# Mutating a nanobody against a Lacihabitans toxin

A tryptophan on one helix is the only aromatic residue in this site on a toxin from Lacihabitans. The rest of the surface, spread over helices, a strand and a loop, mixes aliphatic, polar and charged side chains.

Target sequence: MFEVRITPLVLKDLEDIWSYTFNEWSLDQANLYQDLLDRGISKIAENPFQGKSLDNLKMGYYQFNVQHHSIFYYIEENSVVIVRILHEMMDTGRHL

Starting nanobody: EVQLVESGGGLVQAGGSLRLSCVASGIPFSRIYRAWYRQPPGNERDWVATILLSIKDLADSVKGRFTVSRDNAKNTLYLQMNSLEPEDTATYYCWDYRHEIWGQGTLVTVSS

Computed backbone of the complex, before any changes:
Amino acid sequence: MFEVRITPLVLKDLEDIWSYTFNEWSLDQANLYQDLLDRGISKIAENPFQGKSLDNLKMGYYQFNVQHHSIFYYIEENSVVIVRILHEMMDTGRHL
Amino acid sequence: EVQLVESGGGLVQAGGSLRLSCVASGIPFSRIYRAWYRQPPGNERDWVATILLSIKDLADSVKGRFTVSRDNAKNTLYLQMNSLEPEDTATYYCWDYRHEIWGQGTLVTVSS
């Protein structure tokens, strides 16, 4: 339903996650994990309000968790803007 | 060696269809971001289509006529071109963001 927009920083986040998973595990695992992240983005697009509101940290932002990563986004008129995909152990305030 | 190889170009009459392919080979590629560009004779390269994960985007000039898709098992990107017009005449290129590489291109000529 909502259009998905991705910042250049997220493209780098996705490539870094793929590369890490490929190097530490396997090609199959990297591709599988990429598919899981892709499915997570699709779920956000279907209902962006299902994510956790982060107004306490950064007004208007939401968090949606996929496996060991969190997808951070905000909502415009008919669009969801993905701004970061960060590992669950990273300090959200420092990296968002 | 990391390569992108385009194919499927040729001569076609206006109103016809072609399907272009871009096969990626060499070391394993991520399948995150691929794009199609085209370069009309005597002009600069113009963006045509992008596939980012499952997100597809097309230039306004080709919306409704072209579609972009991917076969991950074959590491192949496709551009389906329907209702071709003489203005679609160009060399079509595949682009991979991660390795910052282009293919050699495949020529599409649309005659009236």

All structures and binding outcomes here were computed, and none was measured. Numbering runs sequentially along each chain rather than following an antibody scheme. Each mutant was made from, and compared with, the best design so far, called the reference. Mutations are always in the nanobody.

## 1. S30G/I32P/Y33D

In CDR1, Ser30 hydrogen-bonded to target Glu15 and rested on Trp18. Ile32 touched the target's Leu14, Glu15 and Gln34, and Tyr33 its Leu11. The mutant was predicted to bind far worse and could not be placed reliably. Glycine and proline may have distorted the loop, and aspartate is a poor partner for leucine.

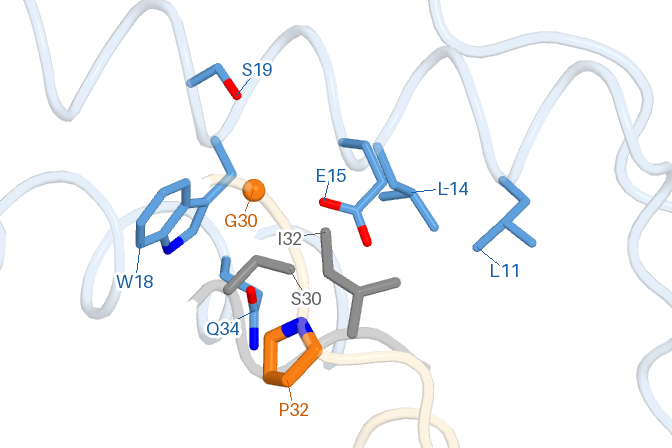
I32P and S30G, laid onto the earlier pose near target Leu14, Glu15 and Trp18, with old side chains gray, new ones orange and target residues blue. Each close-up shows one of several predicted models, with close polar atoms joined by dashes; a bond that most other predictions lack is treated as absent in the text.

## 2. S30D/Y97H

Ser30 was replaced together with CDR3's Tyr97, which lay against target Leu11 and Glu15. This mutant was a better predicted binder and became the reference. Asp30 touched only target Trp18, while His97 kept the Leu11 contact and hydrogen-bonded to Glu15. That bond may have compensated for the one serine had made.

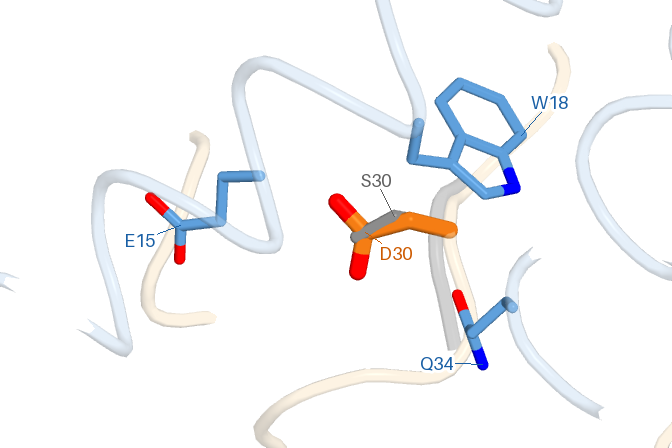
S30D beside target Glu15, Trp18 and Gln34.

## 3. L52F

Leu52 in CDR2 contacted Ile6 in a target loop. With phenylalanine, binding was far less likely by the model, and no dependable pose emerged. Both side chains are hydrophobic, so the ring's bulk or rigidity was the probable obstacle.

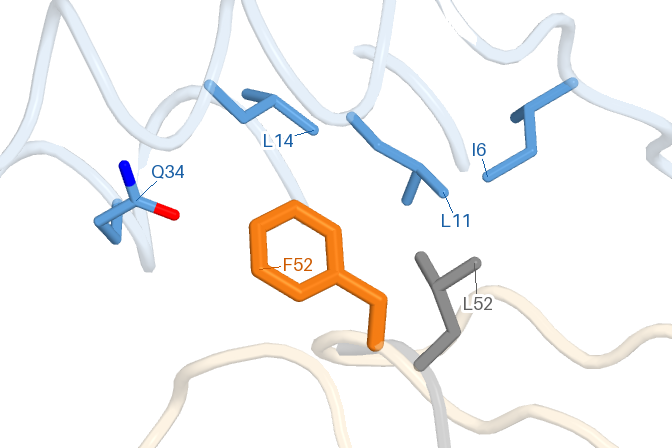
L52F near target Ile6, Leu11 and Leu14.

## 4. H97Y

His97, touching target Leu11 and bonded to Glu15, reverted to tyrosine while Asp30 stayed. Predicted binding was far worse. The nanobody shifted, leaving Tyr97 without a steady partner. It gained contacts with target Arg5, Asp35 and Ile41 but lost those with Leu14, Phe22 and Leu27. Histidine apparently helped hold the earlier pose.

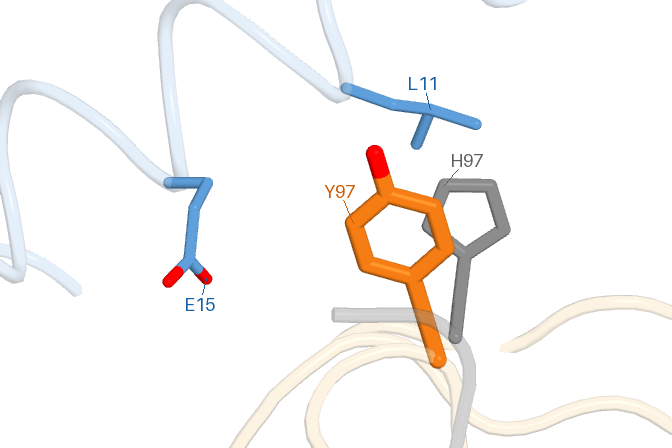
H97Y beside target Leu11 and Glu15.

## 5. D30F/L53M

Asp30 rested on target Trp18, and CDR2's Leu53 sat against target Leu14, Gln34 and Asp38. The pair of mutations gave a far poorer predicted binder with an uncertain pose. Phenylalanine may have crowded the tryptophan, or flexible methionine may have fitted less snugly than leucine.

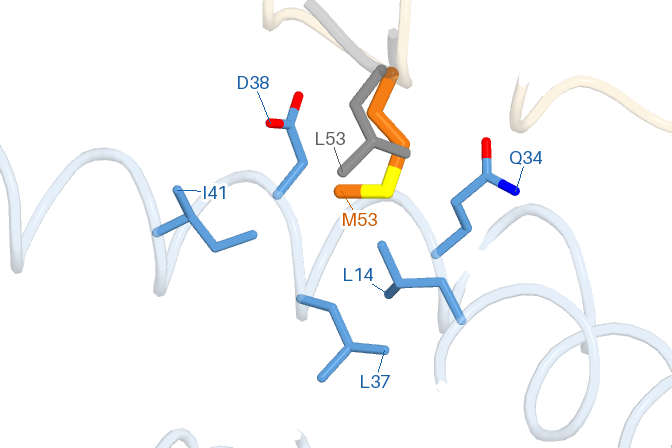
L53M among target Leu14, Gln34 and Asp38.

## 6. D30L/R98T

Asp30 changed along with CDR3's Arg98, which touched target Glu15 and hydrogen-bonded to Ser19. By the model, this mutant was far less likely to bind, and its position was unresolved. Replacing charged residues with leucine and a short, branched threonine may have suited this partly polar patch badly.

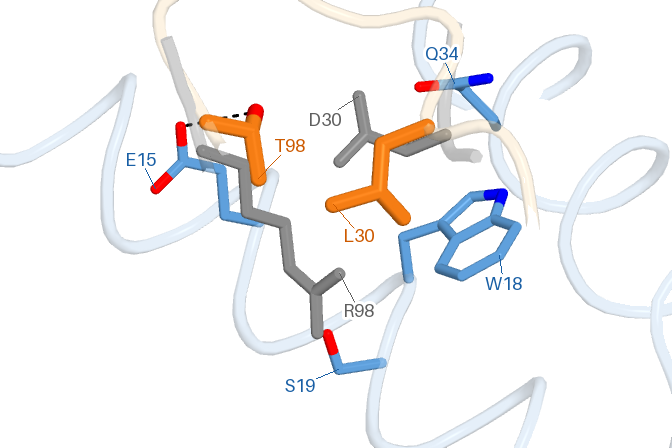
R98T and D30L near target Glu15, Trp18 and Ser19.

## 7. S54A

Ser54 in CDR2 hydrogen-bonded to target Asp38. Alanine was predicted to bind far worse, with no trustworthy complex. Because this mutation removed only a hydroxyl, it suggested that donating a hydrogen bond to the carboxylate mattered greatly.

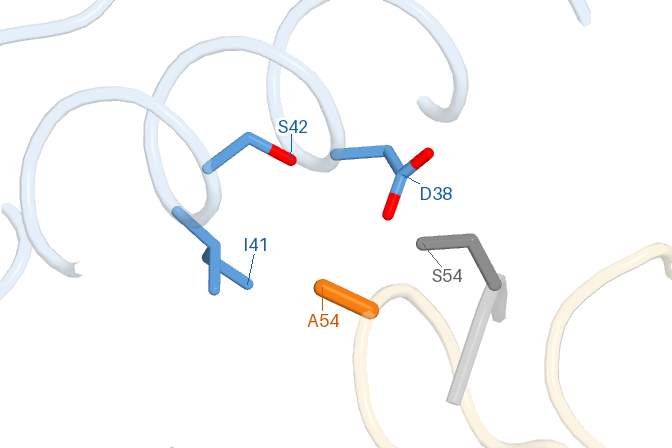
S54A near target Asp38, Ile41 and Ser42.

## 8. P28G/D30T/R98H

Pro28 in CDR1 lay on target Phe22 and Leu27, Asp30 on Trp18, and Arg98 against Glu15 and Ser19. The mutant was a poorer predicted binder. Gly28 merely grazed target Trp18 and Phe22, Thr30 stayed on Trp18, and His98 reached Glu15 but not Ser19. Losing proline's surface and stiffness may have outweighed new contacts from Ile32 and the Ser54 backbone.

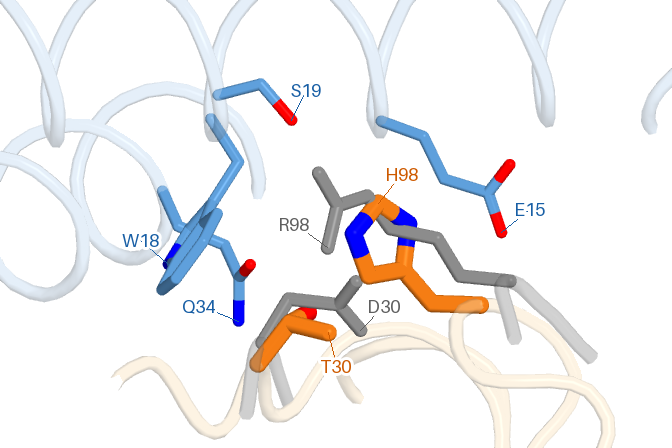
R98H and D30T near target Glu15, Trp18 and Ser19.

## 9. P28L/Y33I

Pro28 covered target Phe22 and Leu27, and Tyr33 met Leu11. The model made this mutant far less likely to bind. Leu28 retained only Phe22, Ile33 still touched Leu11, and Ile32 lost target Gln34, although Arg31 gained a salt bridge to Asp35. These modest changes hardly explained so large a drop.

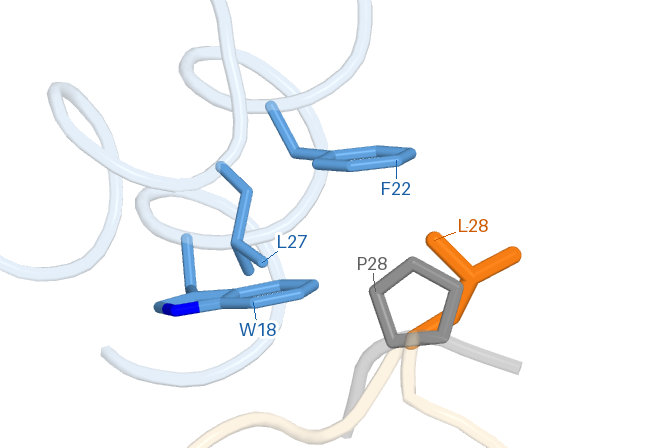
P28L beside target Trp18, Phe22 and Leu27.

## 10. R31H/I32V/R98Y

Arg31 in CDR1 touched target Asn31 and made a backbone hydrogen bond with Gln34. Ile32 met the target's Leu14, Glu15 and Gln34, and Arg98 its Glu15 and Ser19. The triple mutant was predicted to bind far worse and had no credible pose. Removing both arginines near acidic helices was one plausible cause.

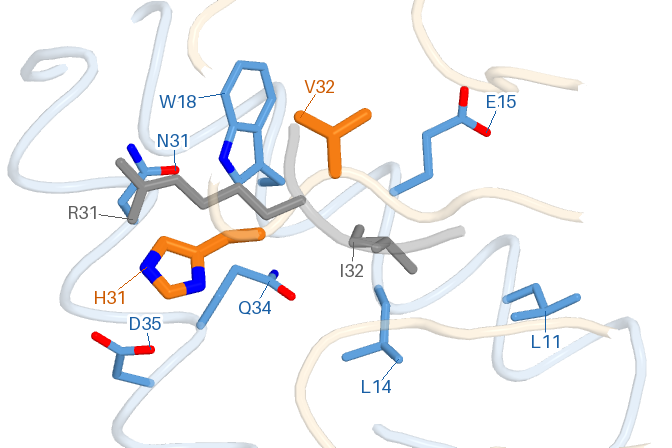
R31H and I32V near target Leu14, Glu15, Asn31 and Gln34.

## 11. R31A/L52M/R98H

Arg31 contacted target Asn31 and Gln34, Leu52 contacted Ile6, and Arg98 contacted Glu15 and Ser19. Binding became less likely, by the model. Ala31 had no lasting contact, Met52 reached target Ile6 and Leu11, and His98 touched Glu15. His97 lost its bond to that glutamate while Asp30 came close to it, so weaker polar pairing and charge repulsion may both have contributed.

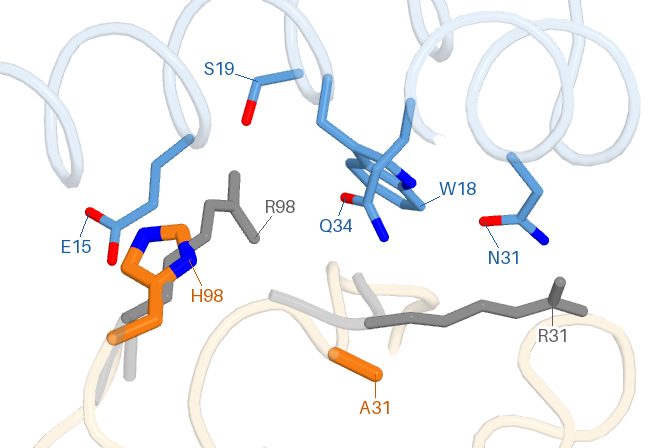
R98H and R31A near target Glu15, Ser19, Asn31 and Gln34.

## 12. H97W

Tryptophan replaced His97, the partner of target Leu11 and Glu15. The result was a far poorer predicted binder. Trp97 kept Leu11 but not the Glu15 hydrogen bond, and new bonds from Arg31 to target Asp35 and Ser54 to Asp38 did not compensate. The larger ring probably could not reproduce histidine's bonding geometry.

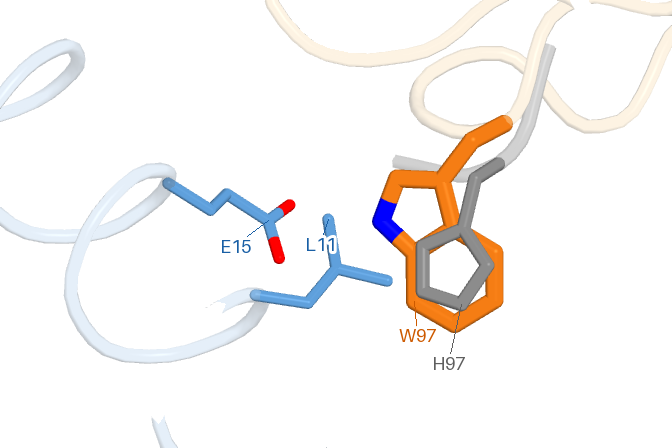
H97W beside target Leu11 and Glu15.

## 13. R98Q

Arg98, touching target Glu15 and bonded to Ser19, became neutral glutamine. This mutant was predicted to bind better and became the reference. Gln98 only brushed target Glu15 and Trp18, and Asp30 lay near the like-charged Glu15. The contacts did not explain the gain.

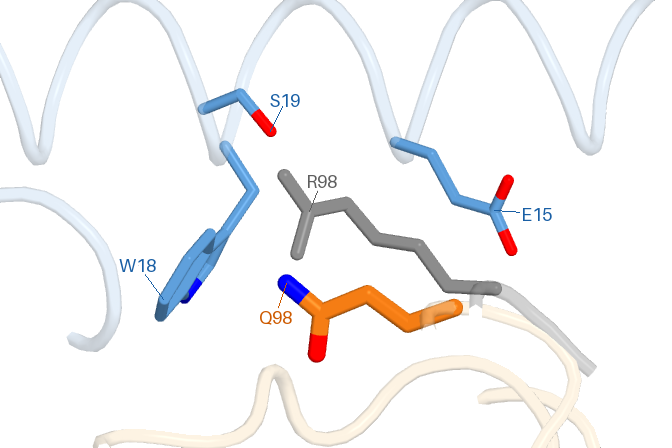
R98Q near target Glu15, Trp18 and Ser19.

## 14. Y33V/L53F

Tyr33 lay on target Leu11, and Leu53 against Leu14, Gln34 and Asp38. Predicted binding was far worse, and the model could not settle on a pose. Valine may have left a gap, or phenylalanine may have overfilled the space between the helices.

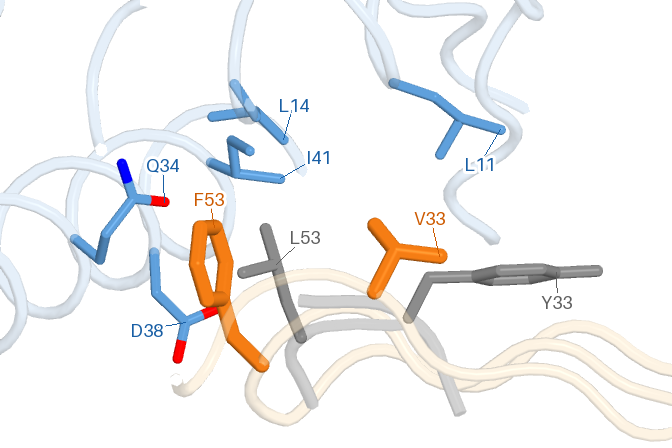
L53F and Y33V among target Leu11, Leu14, Gln34 and Asp38.

## 15. H97Y

His97, still paired with target Leu11 and Glu15, was changed to tyrosine, this time beside Gln98. The mutant was far less likely to bind, by the model, and could not be positioned with confidence. Again, losing histidine's hydrogen bond was a likely reason.

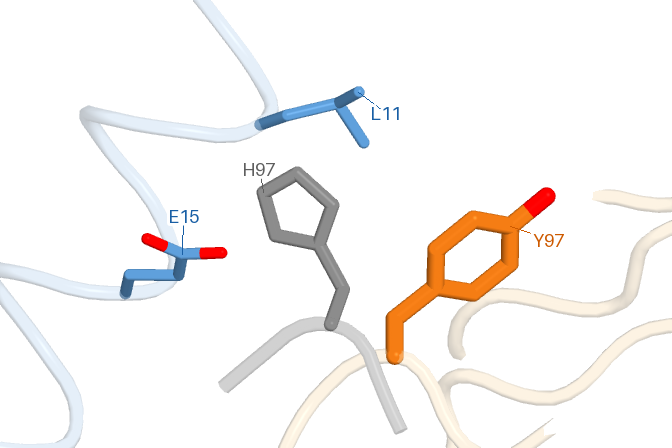
H97Y near target Leu11 and Glu15.

## 16. I32S/H97Y/Q98R

Ile32 touched target Leu14, Glu15 and Gln34, His97 engaged Leu11 and Glu15, and Gln98 skimmed Glu15 and Trp18. The combination was a better predicted binder and became the reference.

The pose shifted. Ser32 made no steady contact, Tyr97 lay on target Leu11, and Arg98 rested on Trp18 and formed a salt bridge with Glu15. Arg31 gained a hydrogen bond to target Gln34 and a salt bridge to Asp35, and Tyr33 reached Leu14. Pro28 left target Phe22 and Leu27, and Asp30 was no longer close to Glu15.

This sequence differed from mutant 4 only by I32S, which isolated that mutation's benefit alongside Tyr97 and Arg98. The smaller side chain probably made room for the nanobody to settle into the shifted pose.

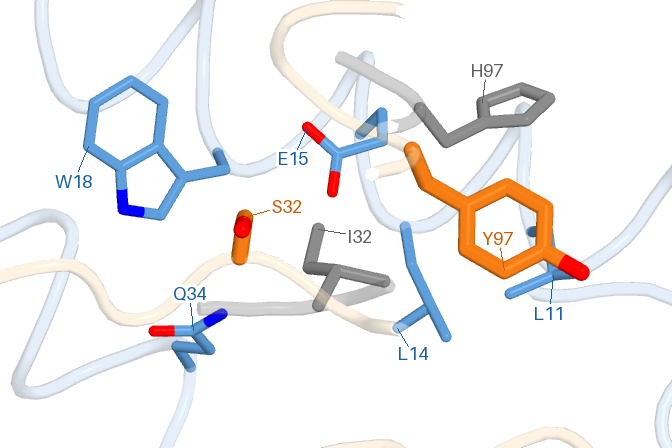
H97Y and I32S near target Leu11, Leu14, Glu15 and Gln34.

## 17. R31G/Y33E/L52V

Arg31 now bonded to target Asn31, Gln34 and Asp35, Tyr33 touched Leu14 and Gln34, and Leu52 met Ile6. The mutant was predicted to bind far worse, without a reliable pose. It removed arginine's polar network, put a charge where a ring had met leucine, and shortened a hydrophobic side chain, any of which could have been responsible.

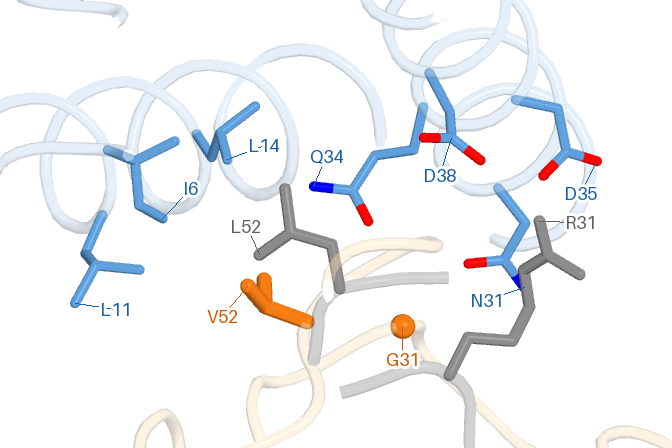
R31G and L52V near target Ile6, Asn31, Gln34 and Asp35.

## What the target wants from a binder

Mutant 16 was the best overall, a far better predicted binder than the start, with a confidently modelled interface. Its net mutations were S30D/I32S.

Final nanobody: EVQLVESGGGLVQAGGSLRLSCVASGIPFDRSYRAWYRQPPGNERDWVATILLSIKDLADSVKGRFTVSRDNAKNTLYLQMNSLEPEDTATYYCWDYRHEIWGQGTLVTVSS

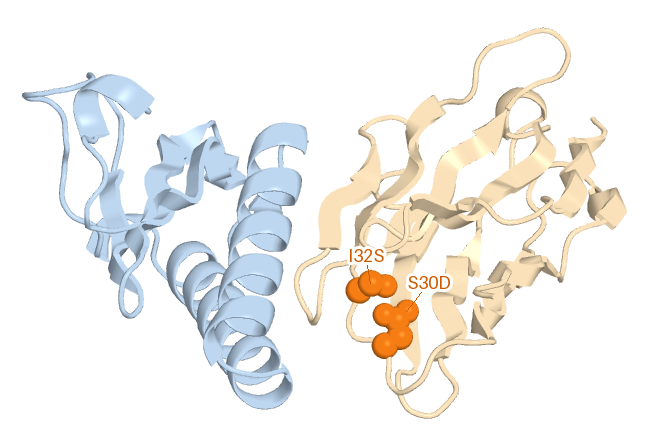
The final complex, with the target pale blue, the nanobody pale orange and side chains differing from the start as orange spheres.

The predictions favored polar partners for the target's acidic helices: Arg31 for Asp35, Arg98 for Glu15 and, most directly tested, the Ser54 hydroxyl for Asp38. Hydrophobic side chains complemented them, with Tyr33 on target Leu14, Tyr97 on Leu11, Leu52 on Ile6, Leu53 along the Asp38 helix, and Ile55 on Val4, Ile6, Ile41 and Ser42. At the target's strand, Asp57 and framework Asp60 paired with Arg5, and framework Lys63 with Glu3, although these were never mutated.

The predictions disfavored phenylalanine at nanobody position 52, alanine at 54 and tryptophan at 97. Replacing Tyr33, Leu53 or Arg31 also fared badly, but was tested only in combinations. Above all, they favored matching positions 32 and 97: with Ile32 and Asp30, histidine suited position 97 best, whereas the small Ser32 let Tyr97 and Arg98 form part of the best predicted interface.